The binder covers a largely helical surface of a glycosyltransferase family 4 protein from Fusobacterium, where aromatic and aliphatic side chains lie among lysines and acidic residues. It is a helical minibinder of 94 residues. All structures and binding effects here are model predictions, and experiments might show something different.

Target sequence: MDNLVCSKKRHKEIRLIYVGSIDKNKNIITTILACKKLLLKGYKVQFTIIGNIKIKINELNENFIKYIPYSPKEEIRKYFIESDIFVMPSRYETFGLVYAEALSQGLPVIYTRGQGFDGQIPDGEVGYSVEYNDVNEIVEKIILIYNNYDSYSSKIKNYIDKFNWENIADDYKMIYDSIMVKKWKIKF

Starting design: SMSEEEFRERALEIGREAFVELGELLGIEDPEEKFEEMQRKMDEALERGDYDEADRIVEELASQVDDEDEREALRTHFSAMRLYYMVRRAREEQ

Computed backbone of the complex, before any changes:
Amino acid sequence: MDNLVCSKKRHKEIRLIYVGSIDKNKNIITTILACKKLLLKGYKVQFTIIGNIKIKINELNENFIKYIPYSPKEEIRKYFIESDIFVMPSRYETFGLVYAEALSQGLPVIYTRGQGFDGQIPDGEVGYSVEYNDVNEIVEKIILIYNNYDSYSSKIKNYIDKFNWENIADDYKMIYDSIMVKKWKIKF
Amino acid sequence: SMSEEEFRERALEIGREAFVELGELLGIEDPEEKFEEMQRKMDEALERGDYDEADRIVEELASQVDDEDEREALRTHFSAMRLYYMVRRAREEQ
């Protein structure tokens, strides 16, 4: 019946997850480098990557990576349950709905500072903003979340209970308006 | 203060308007009817939790569009619909 764990607890190893299309913008290589640094620091790490690959990434063969192509989307909730932290330091992110999706599944998030999701909640409440290309900052925030994991469960639940749909609708409207202005100018 | 049902209604209004205007610019025949058909299929998949089928519907539609910004608009609309169902389901399971 219910696949979500109301009181989510961290796993023995640090389990990172990303779900979605995999292109240069999603900056998976930076997250992989963060995983390598975590391993050098003595942590056990798994990075689950679920989605369609649109770029060549040689690093997907690393033994800490669990790459799940197209069909694993059928079991996305199971992979969220198996994971600890959603990590996507995208170079550009206009809307950032994927972070809200991860939060709805109980996962703290690491998101890009100064992009669409930044400012939706106070930093440090349900995750942390990072500079998109700062491997060390990403490592530091992963460790911080992991070491204080129990404190995030209640904050994430509060975020879901008080989910600000108006902000999401406003962001969606802004994306549409921006596209239509571009199309009007091109046609003009 | 906006409920999730109000969000769904608002997102449908925005998405329908976007799809119809883009469809007219692209010369798509009966763009509102096409939007409603695709929205219905999306809702059916998401209501039963078949997120992979929902993703396939979005990607099939996006493959018919040459402009990257227009493809992103389509994906954004259906990402908003997906979020609605995911959050609603998460709340119901609390």

The starting design, which is the current lead at the outset, lays helices 1 and 4 against target W165, Y172 and their neighbours.

Trial 1 makes the mutation A18M in helix 1, where the alanine rests against target Y176. Predicted binding is about the same, and A18 stays. The methionine meets that same tyrosine, so its extra length appears to find nothing new to cover.

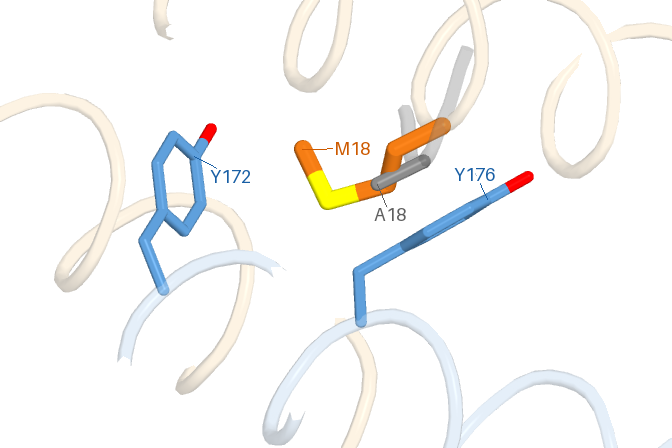
A18M near target Y172 and Y176, with the old side chain in gray, the new one in orange and target residues in blue. Here and below, any dashes link polar atoms that lie close in one sampled model; the discussion ignores those that don't recur across predictions.

Trial 2 combines M2V, F7W and V87F. All three original residues touch target W165; binder M2 also reaches E166 and A169, and F7 reaches I168 and A169. Predicted binding is far weaker, and the set is dropped. The variant cannot be placed reliably on the target. Two enlarged side chains may crowd W165, but no single mutation can be blamed.

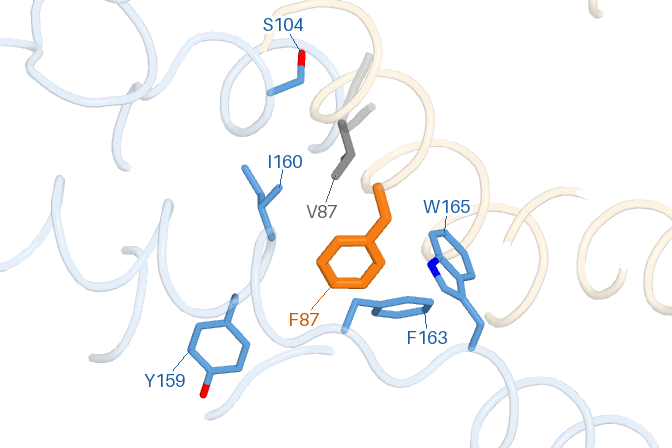
V87F among target S104, Y159, I160, F163 and W165.

In trial 3, A11I and I14E in helix 1 accompany Y84I in helix 4. Binder A11 sits on target Y172, I14 spans Y172, K173 and Y176, and Y84 only grazes W165. The result is weaker predicted binding, so the current lead stands. The new contacts are uncertain, though placing a carboxylate where isoleucine covered two aromatic rings is one plausible cost.

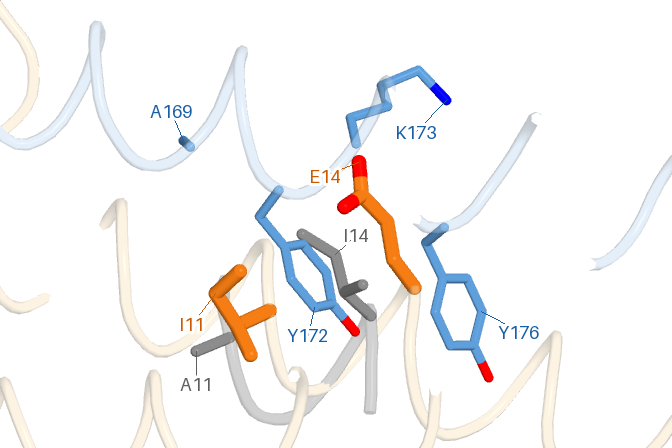
I14E and A11I beside target A169, Y172, K173 and Y176.

Trial 4 introduces E17W, L83S and M86Y. Binder E17 brushes target Y176, while in helix 4, L83 nestles among A100, E101, F163 and W165, and M86 lies on E101 and Q105. Predicted binding becomes much weaker, and none is kept. No dependable binding geometry emerges. A small polar serine could leave the leucine's mostly nonpolar site unfilled, although the other mutations may contribute.

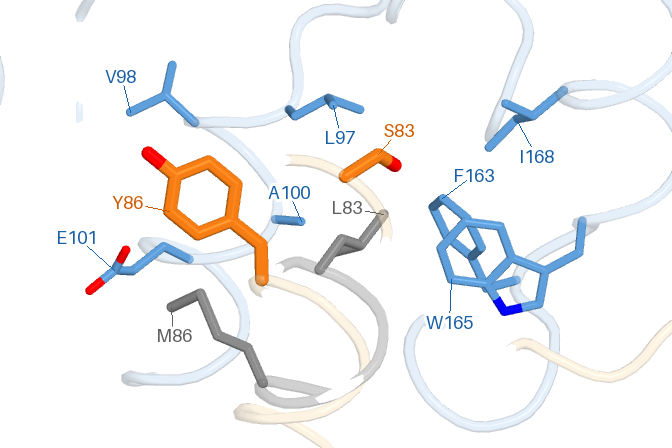
L83S and M86Y with target residues including A100, E101, F163 and W165.

Trial 5 tests D69R alone. This aspartate, early in helix 4, contacts target I179 and forms a salt bridge with K182. With arginine, predicted binding is weaker, and D69 is retained. The variant's placement is uncertain, but reversing the charge probably turns attraction to the lysine into repulsion.

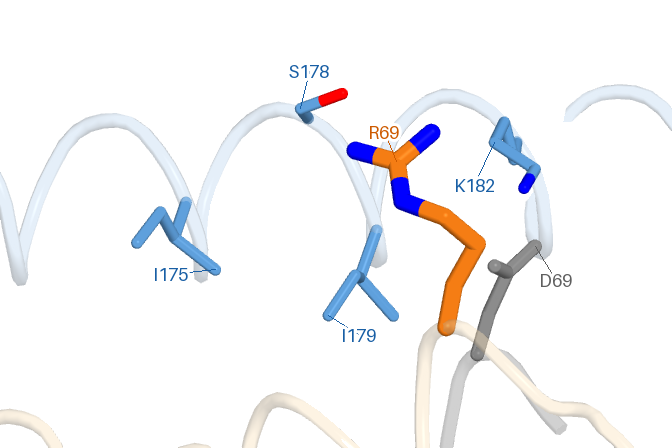
D69R near target I175, S178, I179 and K182, with the variant laid onto the earlier design's pose.

Trial 6 groups R56H, D69N and R91K. Binder R56 in helix 3 hardly reaches target Y70, D69 pairs with K182, and R91 hydrogen-bonds to the backbone of I160 and D161. Predicted binding comes out weaker, and the group is discarded. There is no trustworthy pose to inspect. Losing the negative charge at position 69 would fit trial 5, and lysine may also fail to reproduce arginine's hydrogen bonds.

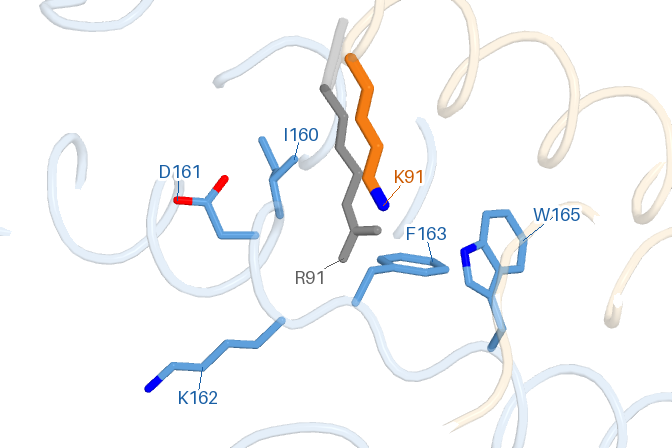
R91K beside target I160, D161, K162, F163 and W165.

Trial 7 brings together A18G, T76Y and A80L. Binder A18 touches target Y176; in helix 4, T76 contacts F95, Y172 and I175, and A80 just skims L97. Predicted binding is stronger, and this variant becomes the current lead. Y76 keeps the threonine's partners and adds L97, while L80 settles against L97 and Y172. G18 has little contact with Y176, and the hydrogen bonds from helix 1 to target Y172 and Y176 disappear. Fuller coverage of the hydrophobic patch likely outweighs those losses, though the three contributions cannot be separated.

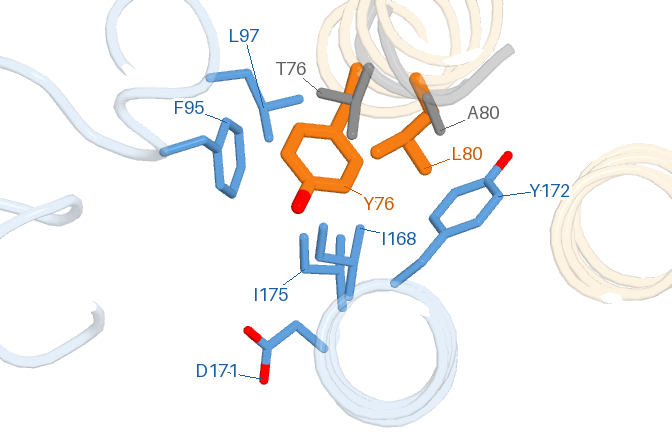
T76Y and A80L with target F95, L97, I168, D171, Y172 and I175.

Trial 8 pairs D52A with R71K. Binder D52 in helix 3 makes a salt bridge with target K73, whereas R71 has no lasting target contact. The pair gives stronger predicted binding and is carried forward. A52 lies against target P72 and K73, binder D55 gains packing on Y70, and K71 still has no steady partner. An exposed salt bridge is often worth little in water, so close nonpolar contact may serve better here, but D52A is not tested alone.

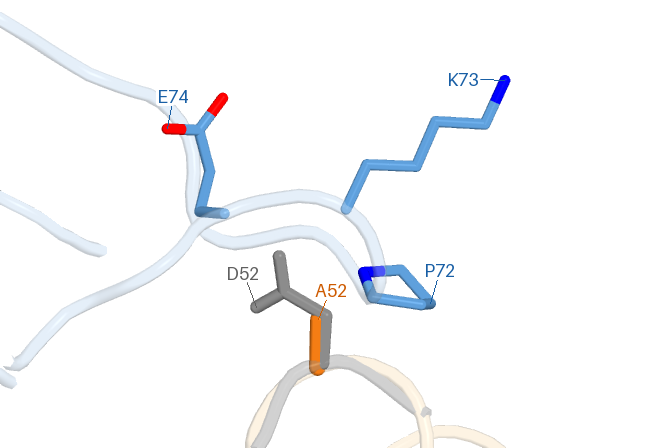
D52A near target P72, K73 and E74, with the old binder laid onto the new pose.

Trial 9 places L83F and A90V in helix 4. Binder L83 occupies the site formed by target A100, E101, F163 and W165, and A90 lightly touches S104. Predicted binding is weaker, leaving the current lead in place. F83 trades contact with E101 for L97, V90 reaches target L4, and binder Y76 and D55 lose packing on F95 and Y70, respectively. Together with trial 4, this suggests that leucine's size suits position 83, although neither trial isolates it.

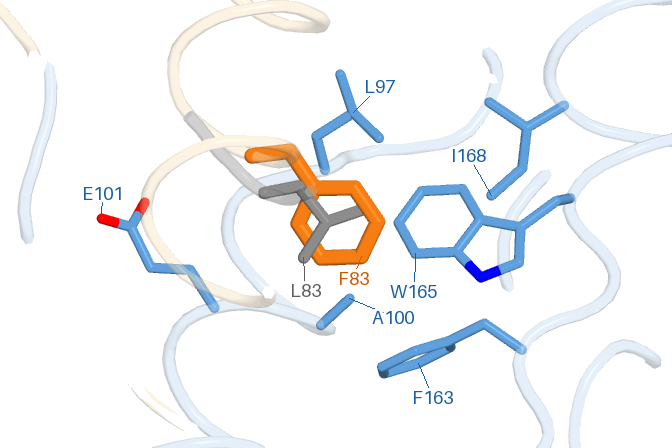
L83F among target L97, A100, E101, F163, W165 and I168.

Trial 10 makes L26H at a helix 1 position with no consistent target contact. Predicted binding is essentially unchanged, and the leucine remains. The histidine only grazes target K183, whose salt bridge to binder D69 gives way to one with E70. This looks like an even exchange at the rim.

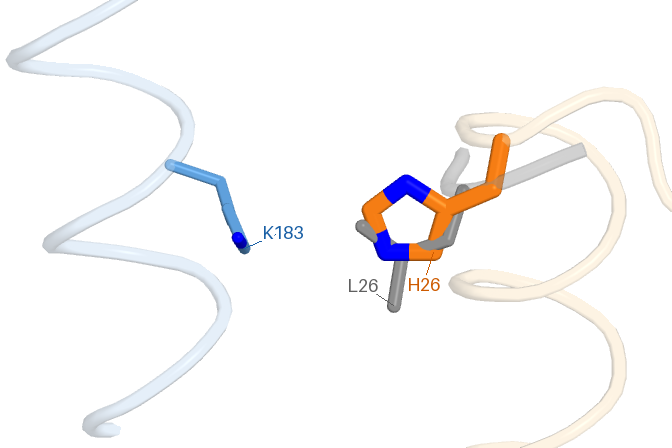
L26H and target K183.

Trial 11 applies G18Q and Y76S. Binder G18 scarcely meets target Y176, while Y76 lies across F95, L97, Y172 and I175. Far weaker predicted binding follows, and both mutations are dropped. Q18 gains packing on Y176, but S76 no longer reaches L97 or I175, and binder A11 and L22 lose contacts too. Since position 18 tolerates methionine in trial 1, the missing aromatic ring is the likelier cause.

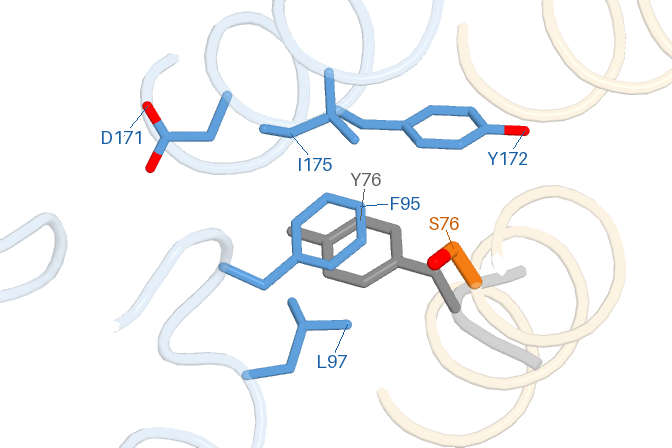
Y76S with target F95, L97, D171, Y172 and I175.

Trial 12 combines F7V and D55F. Binder F7 covers target W165, I168 and A169, and D55 in helix 3 rests on Y70 and hydrogen-bonds to it. Predicted binding is much weaker, so neither is adopted. V7 retains only W165, and binder M2 loses its contact with that ring. F55 touches Y70 and P72 but gives up the hydrogen bond. Either loss could matter, and trial 2 is also consistent with a preference for phenylalanine at position 7.

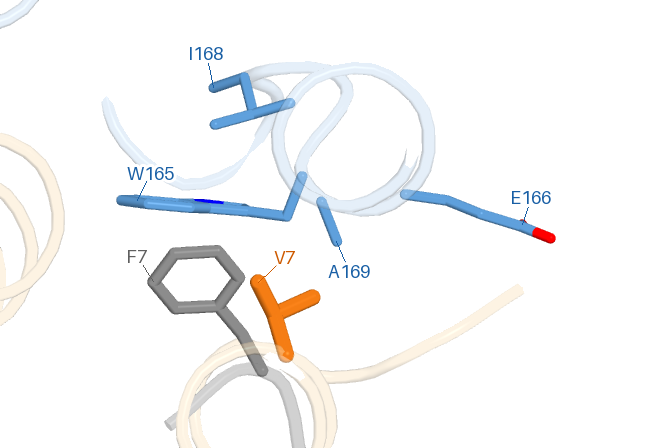
F7V beside target W165, E166, I168 and A169.

In trial 13, helix 4 receives A73L and V87Y. Binder A73 sits against target Y176, and V87 against W165. This makes predicted binding far weaker, and the current lead holds. L73 adds target I179, and Y87 contacts I160 and F163 as well as W165, yet binder L22 and L25 lose packing. The added bulk may keep helix 1 from seating properly.

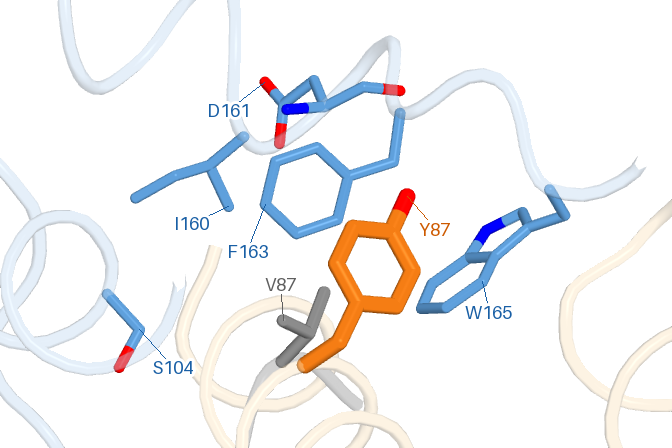
V87Y among target S104, I160, D161, F163 and W165.

Trial 14 tests E93A at the end of helix 4. The glutamate pairs with target R77 in the starting design, but in the current lead it only brushes target M1, D2 and N3. Predicted binding stays about level, and E93 is kept. The alanine has no steady contact, and although binder D55 loses packing on target Y70, position 93 seems to contribute little.

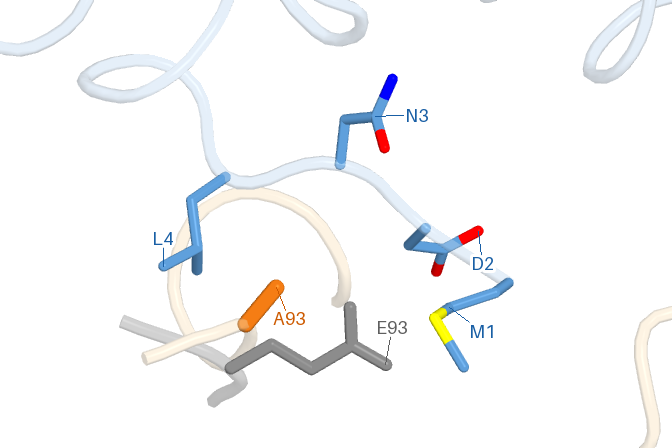
E93A near target M1, D2, N3 and L4.

Trial 15 makes E4L near the start of helix 1, where the glutamate lies against target W165. Predicted binding is stronger, and the mutation joins the current lead. The leucine touches the same tryptophan, while binder I14 gains target A169 and L83 loses F163. A nonpolar side chain probably suits the indole ring better than a charged one does.

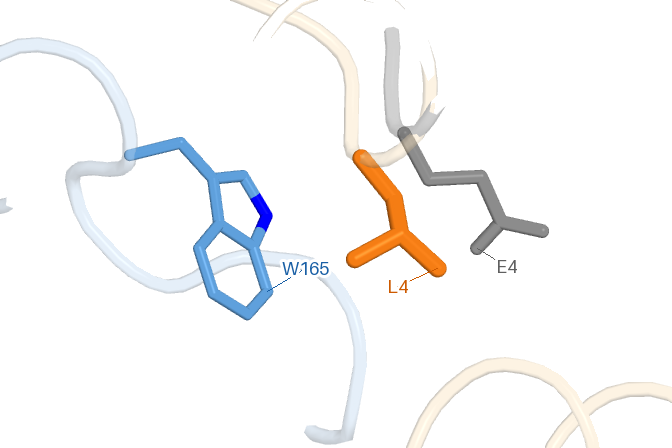
E4L against target W165.

The best design overall comes from trial 15 and carries E4L, A18G, D52A, R71K, T76Y and A80L. Its predicted binding is far stronger than that of the starting design, and its interface is modelled with confidence.

Final design: SMSLEEFRERALEIGREGFVELGELLGIEDPEEKFEEMQRKMDEALERGDYAEADRIVEELASQVDDEDEKEALRYHFSLMRLYYMVRRAREEQ

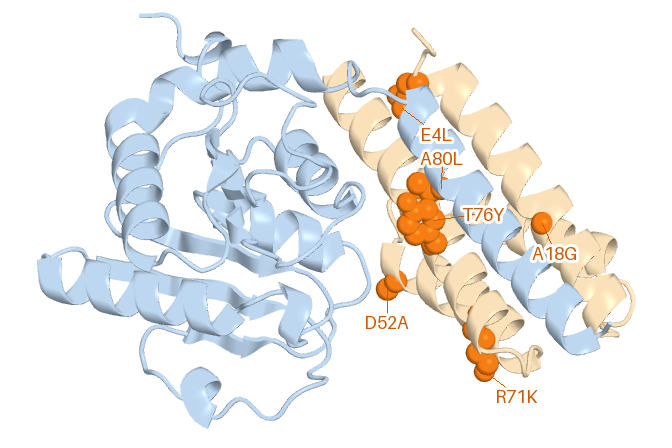
The whole final complex, with the target in pale blue, the binder in pale orange and side chains that differ from the start as orange spheres.

The predictions favor a binder that covers two neighbouring hydrophobic areas with well-fitted side chains. Around target W165, that means leucine at binder position 4, phenylalanine at 7, leucine at 83 and a compact valine at 87. Around target L97, Y172 and I175, it means tyrosine at binder position 76 and leucine at 80, supported by A11, I14 and a hydrogen bond from H77. Of these preferences, only leucine at 4 rests on a single mutation.

At the edges, the predictions favor an acidic binder residue at 69 facing target K182 and K183, along with designs that have alanine at 52 against K73, aspartate at 55 by Y70 and arginine at 91 by D161. They disfavor a positive charge at binder position 69 and, on the evidence of combined mutations, a charge at 14, smaller side chains at 7, 76 or 83, and extra bulk at 7, 73, 83 or 87.